# Mutating a minibinder against an archaeal tetratricopeptide repeat protein

Our target was a tetratricopeptide repeat protein from a Nitrososphaerota archaeon, possibly just one domain of it.

Target sequence: MRVITWLDRLTDDSNLWLTAVRLEERGDLAKAITLYLEDATKCLTANSLTRAALGGSCAADCLAKGGDTENARAVYNAVARLYWESADSSIGVSVRESLWSLQEAHESFLLAGERENAETVKDLFDSLANRANPFIGDNDEFRLPSARNKITQSPTPGDGCPDVRGSAQVGMAVESFLKLYEQRRPKVTKSRVATPATTEEEVDEFDATSFIGQLG

Starting minibinder: GRDDDEYLYQFLMLEEEFREFRDDLRDLSDHGASRAYFFAIEQRFARIMVKLARLAEESEGDEDFRRRVEDLFETVDDLFDEFADEYER

Backbone model:
Amino acid sequence: MRVITWLDRLTDDSNLWLTAVRLEERGDLAKAITLYLEDATKCLTANSLTRAALGGSCAADCLAKGGDTENARAVYNAVARLYWESADSSIGVSVRESLWSLQEAHESFLLAGERENAETVKDLFDSLANRANPFIGDNDEFRLPSARNKITQSPTPGDGCPDVRGSAQVGMAVESFLKLYEQRRPKVTKSRVATPATTEEEVDEFDATSFIGQLG
Amino acid sequence: GRDDDEYLYQFLMLEEEFREFRDDLRDLSDHGASRAYFFAIEQRFARIMVKLARLAEESEGDEDFRRRVEDLFETVDDLFDEFADEYER
């Protein structure tokens, strides 16, 4: 049986995401961002939400390192919403995947500076975890042990890293990704203050009933 | 030199990061994996492996240090193979 090694993976130029990781490690942030977002765009077109979110998150990390805080936050916000959408779509298939996606959404919203949205997905995570079944026991310590304590680990801007602000290549990649993300999502009309009944339906018996039935 | 001290520091920090990650994986071994979970774990492996590969490339002049880096690289690679085999089953 042939085993694919990390040496094999690191020499495979067709893997855009891993090529971007190598470029980032060598300090070529502008090209790394472009490849991360190209990979994320391909994943999003293929409806692979969590893979798209992973690539977007990597790009946002590089944007932050490169001093482009505004674009970093915009990409983190899109990433968080992709994880949130993935959690919603996973609940009928895997509660564990839904919980993991909510935790990733929470961390991404914190990095985006979206505190209200971060609190919302944290509350959803807690509600789902409490209903997931006490027989599963404690949350997996490996999974996201840092979710409660990892709210300020934004990459440090600019220390020894090239500034990517003003790069036309980076700006076009960010704009293209965010435009595709917005085109693929229905317009979000969400106001908890304006529609309490809608809020109750968003937390309502459909998701809880289906979830409980799956555990049952 | 000073660059050599910096590479050693980076290696020791990465070795500690790997130990913590390995311990987390051991604690997780009793839980099923999902596609999103596997991708997140793969990302952590990739970060460690890319950094180790760079350290090995940049330390060609210090063969004893390079061997330490390559030994850890192989150790991490073996752990990933073990993890990936469990996921595919």

Every structure here, and every gain, loss or tie, was computed rather than measured.

## Q10V + A46G

We begin with Q10V + A46G, which improved the modelled interface over the starting design. In binder helix 1, Gln10 had no lasting contact, whereas valine reached target Pro157. In helix 2, Ala46 had rested against target Trp6 and Trp17, and glycine only grazed them and Leu18.

The binder shifted, bringing its Tyr37, Ala40 and Arg47 against target Pro145, Leu54 and Trp17, respectively. Removing a methyl group may have let the helix settle, though we cannot separate the two mutations. This candidate became the reference, our best design so far.

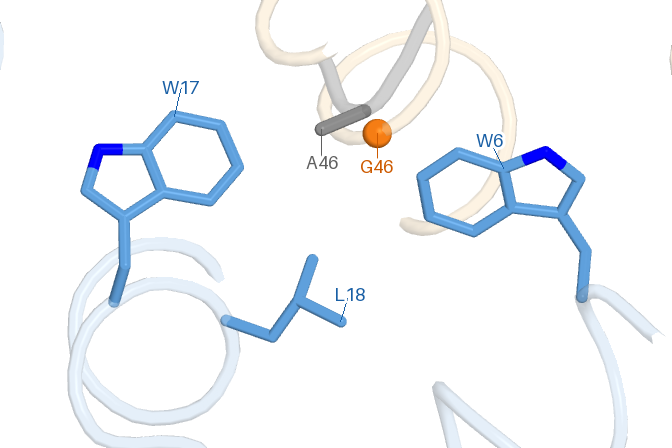
A46G beside target Trp6, Trp17 and Leu18, with the old side chain in gray, the new one in orange and target residues in blue. Throughout, dashed lines are the polar contacts of just the one model drawn; some don't hold up in repeat predictions, and the text doesn't count them.

## E17K + R89P

With E17K + R89P, the modelled interface was essentially unchanged. Lysine at position 17 of helix 1 still touched target Ile151 but lost glutamate's hydrogen bond to its backbone. Loop position 89 made no sustained contact either way. Binder Arg44 gained a hydrogen bond to the backbone of target Ser146, perhaps offsetting the loss. We kept the reference.

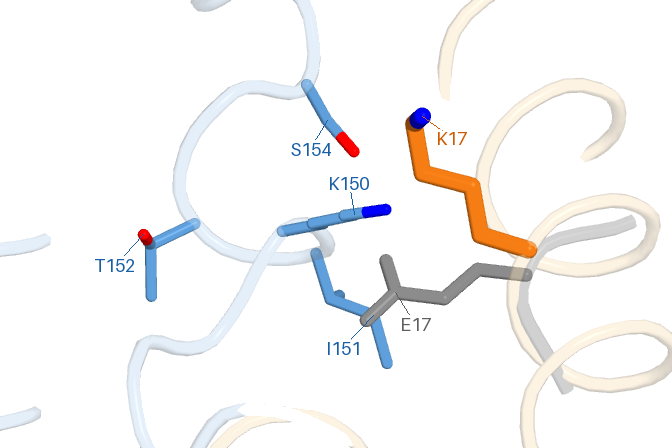
E17K near target Lys150, Ile151, Thr152 and Ser154.

## E6Q + K51R

The modelled interface deteriorated sharply with E6Q + K51R. In binder helix 1, position 6 lost touch with target Pro157. In helix 2, Lys51 had lain against target Thr152 and formed a salt bridge with Glu25. Arginine still touched Glu25 and hydrogen-bonded to target Ser154, but the bridge was gone and the binder moved. A positive charge alone may not suffice here, although E6Q could also have been responsible. Neither mutation was kept.

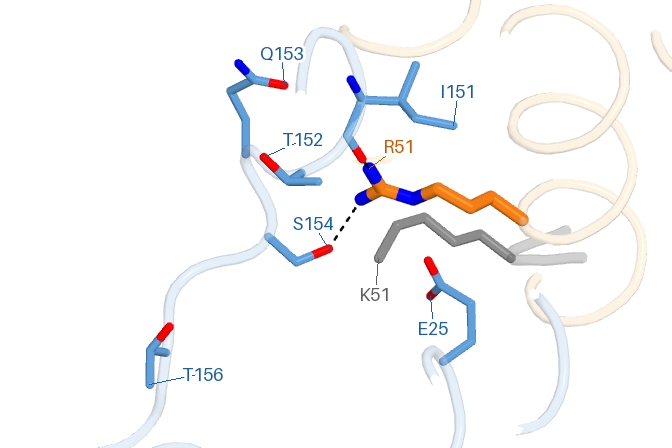
K51R with target Glu25, Ile151, Thr152, Gln153, Ser154 and Thr156.

## L28F

Next came L28F, and the modelled interface deteriorated. Leu28, in binder helix 1, had nestled against target Leu144, while phenylalanine found no stable partner. The binder repositioned, and its Glu42 and Glu57 lost their salt bridges to target Arg9 and Arg26. The rigid ring probably fitted poorly where a branched chain had sat, so leucine stayed.

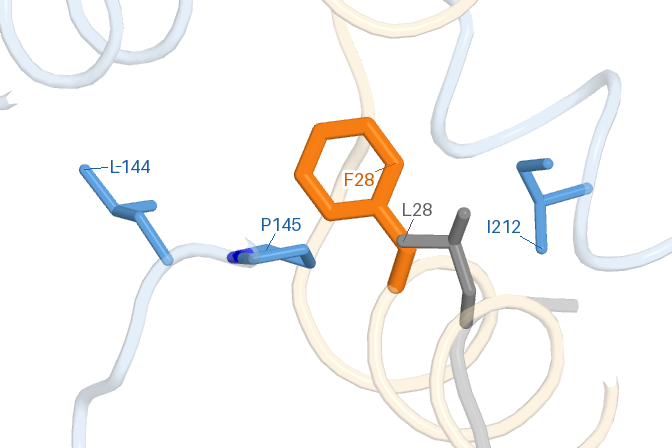
L28F near target Leu144, Pro145 and Ile212.

## F39L + Q43F

F39L + Q43F, both in helix 2, left the modelled interface about level. Leucine took over phenylalanine's contact with target Arg51. The new ring at 43 kept glutamine's partners, target Trp17 and Leu54, and added Cys58. Meanwhile binder Arg47 came away from target Trp17 and Val21, so packing may simply have been traded between sites. The reference stood.

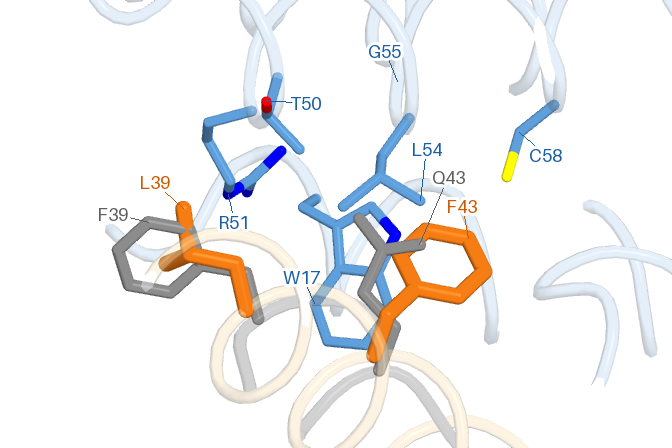
Q43F and F39L among target Trp17, Thr50, Arg51, Leu54, Gly55 and Cys58.

## A84H

A84H made no appreciable difference to the modelled interface. Neither residue at this position in binder helix 3 engaged the target, which likely explains the tie. We retained alanine.

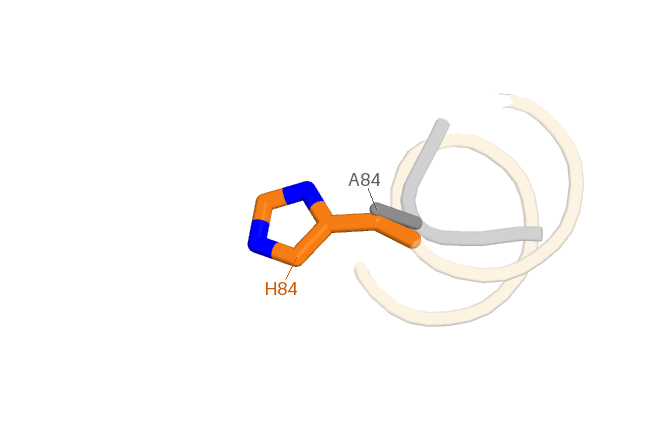
A84H, with no target residue close enough to be drawn.

## K51D

The candidate carrying K51D showed a severe deterioration of the modelled interface. Binder Lys51 had paired with target Glu25, and with aspartate the complex could no longer be placed with confidence. The natural inference is that a short, acidic side chain both broke the salt bridge and repelled the glutamate. Lysine remained.

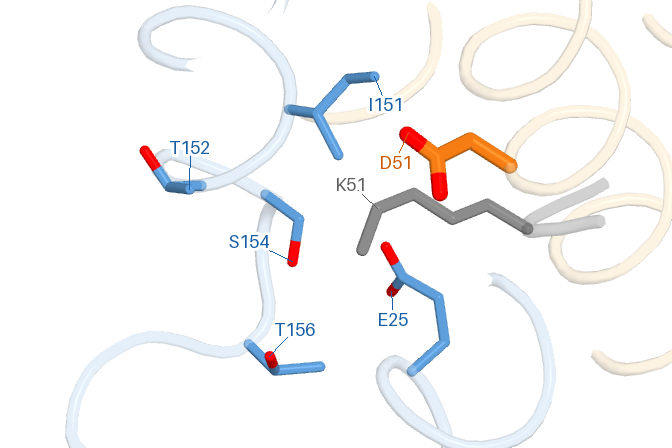
K51D near target Glu25, Ile151, Thr152, Ser154 and Thr156.

## R47A + D81Y

Under R47A + D81Y, the modelled interface deteriorated greatly. Consider what Arg47 had been doing from binder helix 2. It lay against target Trp17, Val21 and Thr152, while its charged tip formed a salt bridge with Glu24 and a hydrogen bond with Tyr36. Alanine only brushed that surface.

In helix 3, tyrosine at 81 lost aspartate's contact with target Arg2, and the binder shifted. Removing the arginine looks the likelier cause, but it was not tested alone. Both mutations were dropped.

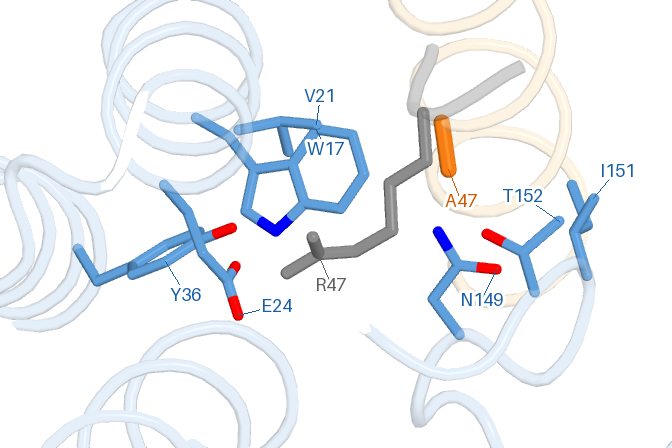
R47A facing target Trp17, Val21, Glu24, Tyr36, Asn149, Ile151 and Thr152.

## E42A + Q43F

Pairing E42A + Q43F in helix 2 made the modelled interface deteriorate. Binder Glu42 had formed a salt bridge with target Arg9, whereas alanine merely skimmed Trp6. Phenylalanine at 43 added target Arg51 and Cys58 to its neighbours, but the binder moved and its Ala40 left target Leu54. Since Q43F had been tolerated alongside F39L, suspicion falls on E42A, or on this particular pairing. The reference did not change.

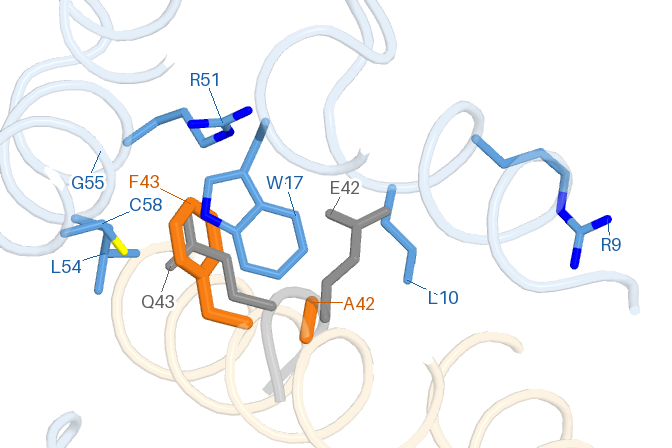
Q43F and E42A with target Arg9, Leu10, Trp17, Arg51, Leu54, Gly55 and Cys58.

## A36G

The single mutation A36G improved the modelled interface. Near the start of binder helix 2, alanine had pressed against target Thr50 and Glu97. Glycine instead hydrogen-bonded to Glu97 through its backbone, as did the neighbouring binder Arg35.

Why might less be more? A helix's first turn has free backbone NH groups that suit a carboxylate, and removing the methyl probably let Glu97 reach them. Some packing by binder Ala40 and Arg47 was lost, yet this candidate became the reference.

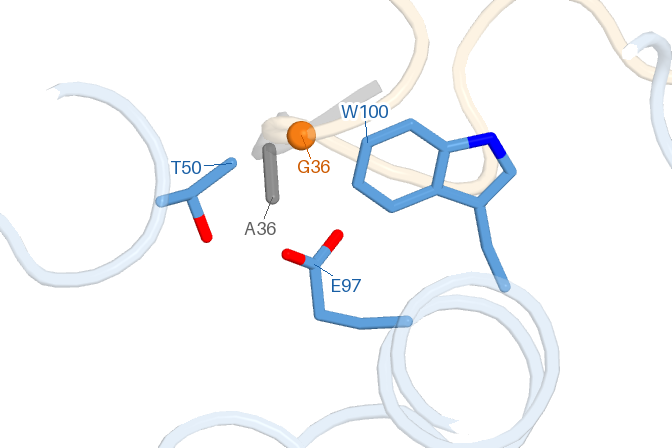
A36G beside target Thr50, Glu97 and Trp100.

## E17S + R47Y + F73Y

A large deterioration of the modelled interface followed E17S + R47Y + F73Y. Binder position 17 exchanged target Thr152 for Ile151. Tyrosine at 47 still covered target Trp17 and Val21 but lacked arginine's bonds to Glu24 and Tyr36. In helix 3, Phe73 had sat against target Trp6, Leu7 and Leu10, while tyrosine lay by Met1 and Val3, perhaps because its hydroxyl suited that greasy patch poorly. We cannot apportion the loss, and none of these went forward.

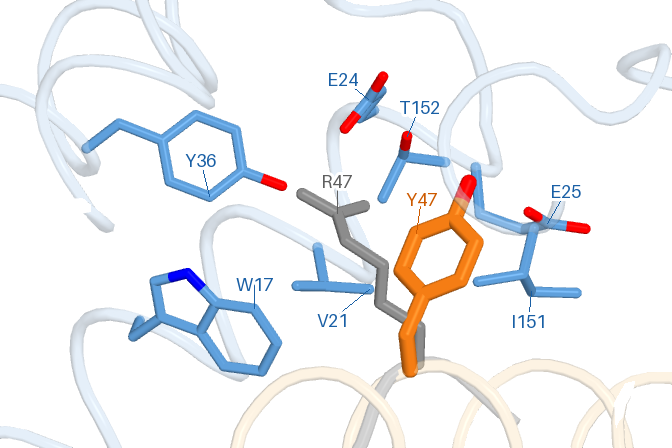
R47Y among target Trp17, Val21, Glu24, Glu25, Tyr36, Ile151 and Thr152.

## V10L + G36A

For V10L + G36A, the modelled interface deteriorated markedly. Binder Val10 had no persistent contact in this reference, and leucine reached target Pro155. Alanine at 36 touched target Thr50, Glu97 and Trp100, but the binder shifted, and its residues 34, 35 and 36 all lost their hydrogen bonds to Glu97. That fits our reading of the glycine, though V10L may have added to the damage. Val10 and Gly36 stayed.

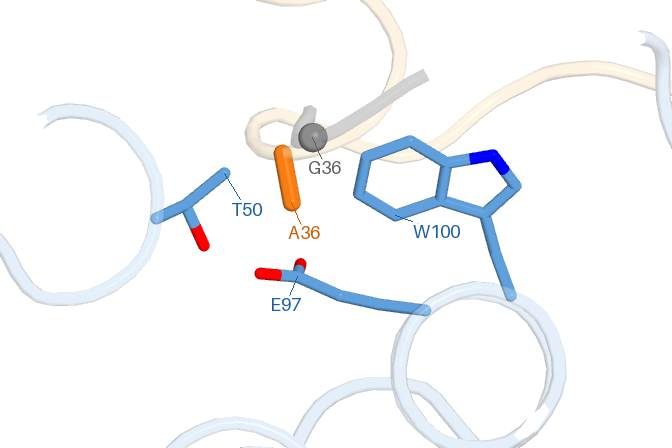
G36A next to target Thr50, Glu97 and Trp100.

## F39I + Q43M + R44Q

The modelled interface held roughly steady with F39I + Q43M + R44Q, all in helix 2. Position 39 switched from target Arg51 to Leu54, while methionine at 43 kept Trp17 and Leu54 and picked up Arg51. Glutamine at 44 stayed against target Asn149 and added a hydrogen bond to the Lys150 backbone. Binder Arg47 lost target Val21, so gains and losses may have cancelled. We stayed with the reference.

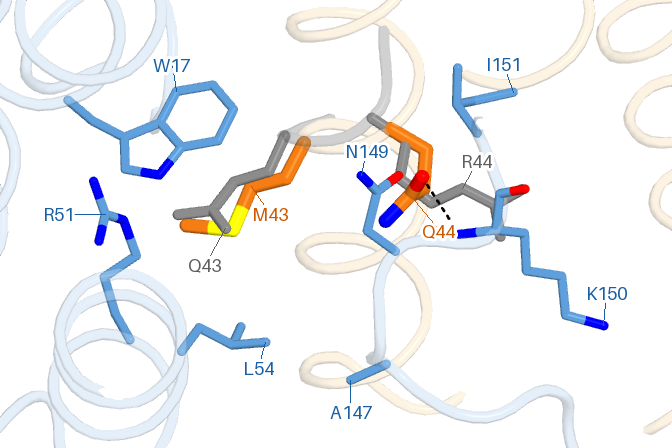
Q43M and R44Q with target Trp17, Arg51, Leu54, Ala147, Asn149, Lys150 and Ile151.

## Q43M + K51E

Q43M + K51E caused the modelled interface to deteriorate steeply. Methionine kept glutamine's contacts with target Trp17 and Leu54. At binder position 51, however, an acid now faced target Glu25 where lysine had rested, and the binder was displaced. Given K51D, charge repulsion is the probable explanation. This candidate was set aside.

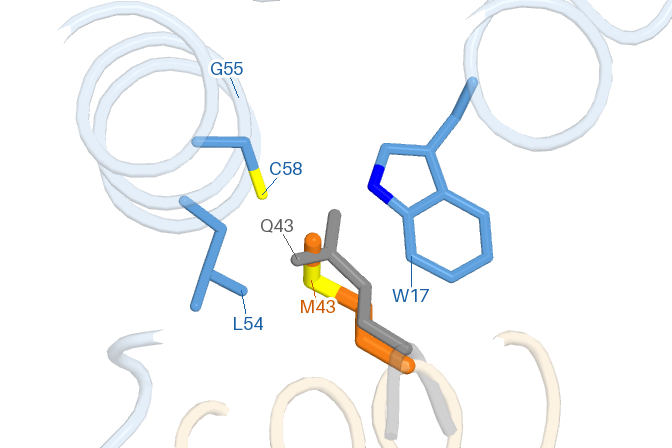
Q43M near target Trp17, Leu54, Gly55 and Cys58.

## Y37E + F39I + Q43M

With Y37E + F39I + Q43M, the modelled interface improved. Tyr37, in binder helix 2, had leaned on target Trp100, Leu144 and Pro145. Glutamate kept Trp100 and formed a salt bridge with target Arg96. Ile39 and Met43 again gathered around target Leu54.

The binder shifted, bringing its Glu20 to target Asn149, and its Asp24 and Asp27 to Pro145. The gain came despite losing the Glu42 bridge to target Arg9 and the Leu28 contact with target Leu144. The earlier tie with F39I and Q43M points toward Glu37, but that candidate also carried R44Q, so the credit is uncertain. All three mutations entered the reference.

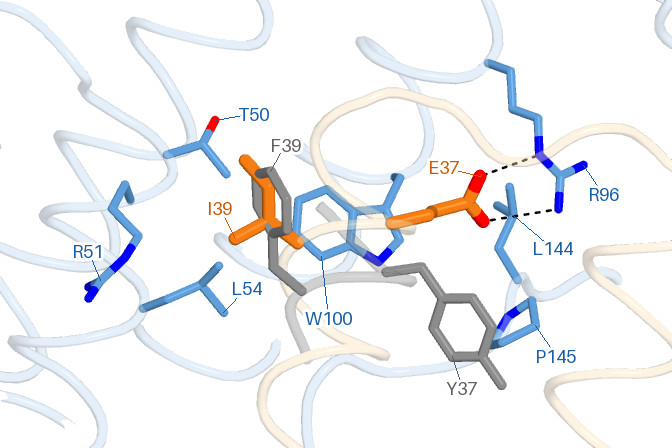
Y37E and F39I among target Thr50, Arg51, Leu54, Arg96, Trp100, Leu144 and Pro145.

## E17Q

E17Q brought no real change in the modelled interface. Binder Glu17 had hydrogen-bonded to target Asn149, while glutamine rested on Ile151 instead. This loop apparently accommodated either arrangement, and we kept glutamate.

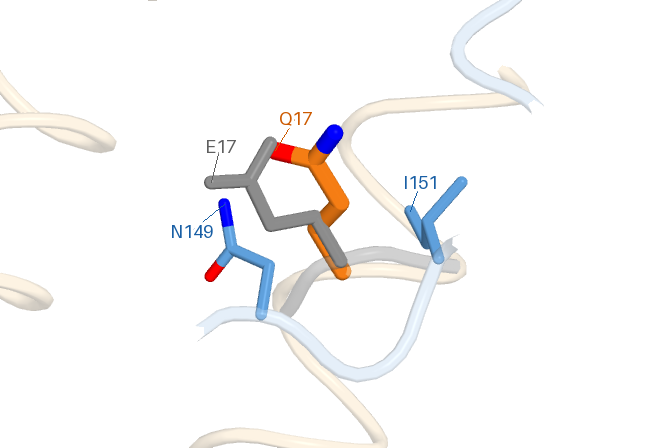
E17Q beside target Asn149 and Ile151.

## What this target wants from a binder

The best design carried Q10V + A36G + Y37E + F39I + Q43M + A46G. Its interface was confidently predicted and greatly improved over the start.

Final minibinder: GRDDDEYLYVFLMLEEEFREFRDDLRDLSDHGASRGEFIAIEMRFGRIMVKLARLAEESEGDEDFRRRVEDLFETVDDLFDEFADEYER

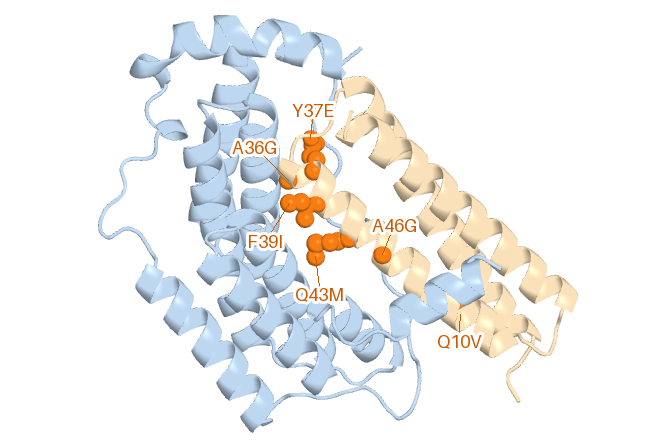
The final complex, with the target in pale blue, the binder in pale orange and side chains that differ from the start as orange spheres.

So what did the predictions favor? Binder helix 2 carried the core of the interface. It did best with glycine at 36, offering its backbone to target Glu97, and with glutamate at 37 beside target Arg96. Flexible or branched hydrophobic residues at 39 and 43 suited target Leu54, though aromatics were also tolerated. Glycine at 46 and valine at 10 were favored as a pair.

Further along, the predictions favored arginine at 47, spanning target Val21, Glu24 and Tyr36, and lysine at 51 beside target Glu25. Every candidate that replaced either fared much worse. Binder Phe45, Met49 and Phe73 covered target Trp6, and the acids at 77, 78 and 81 paired with target Arg2, though their separate contributions were not tested.

The predictions argued against an acid at binder position 51, a phenylalanine at 28 and even a methyl group at 36. Position 17 was fairly forgiving, and changing 84, away from the target, bought nothing.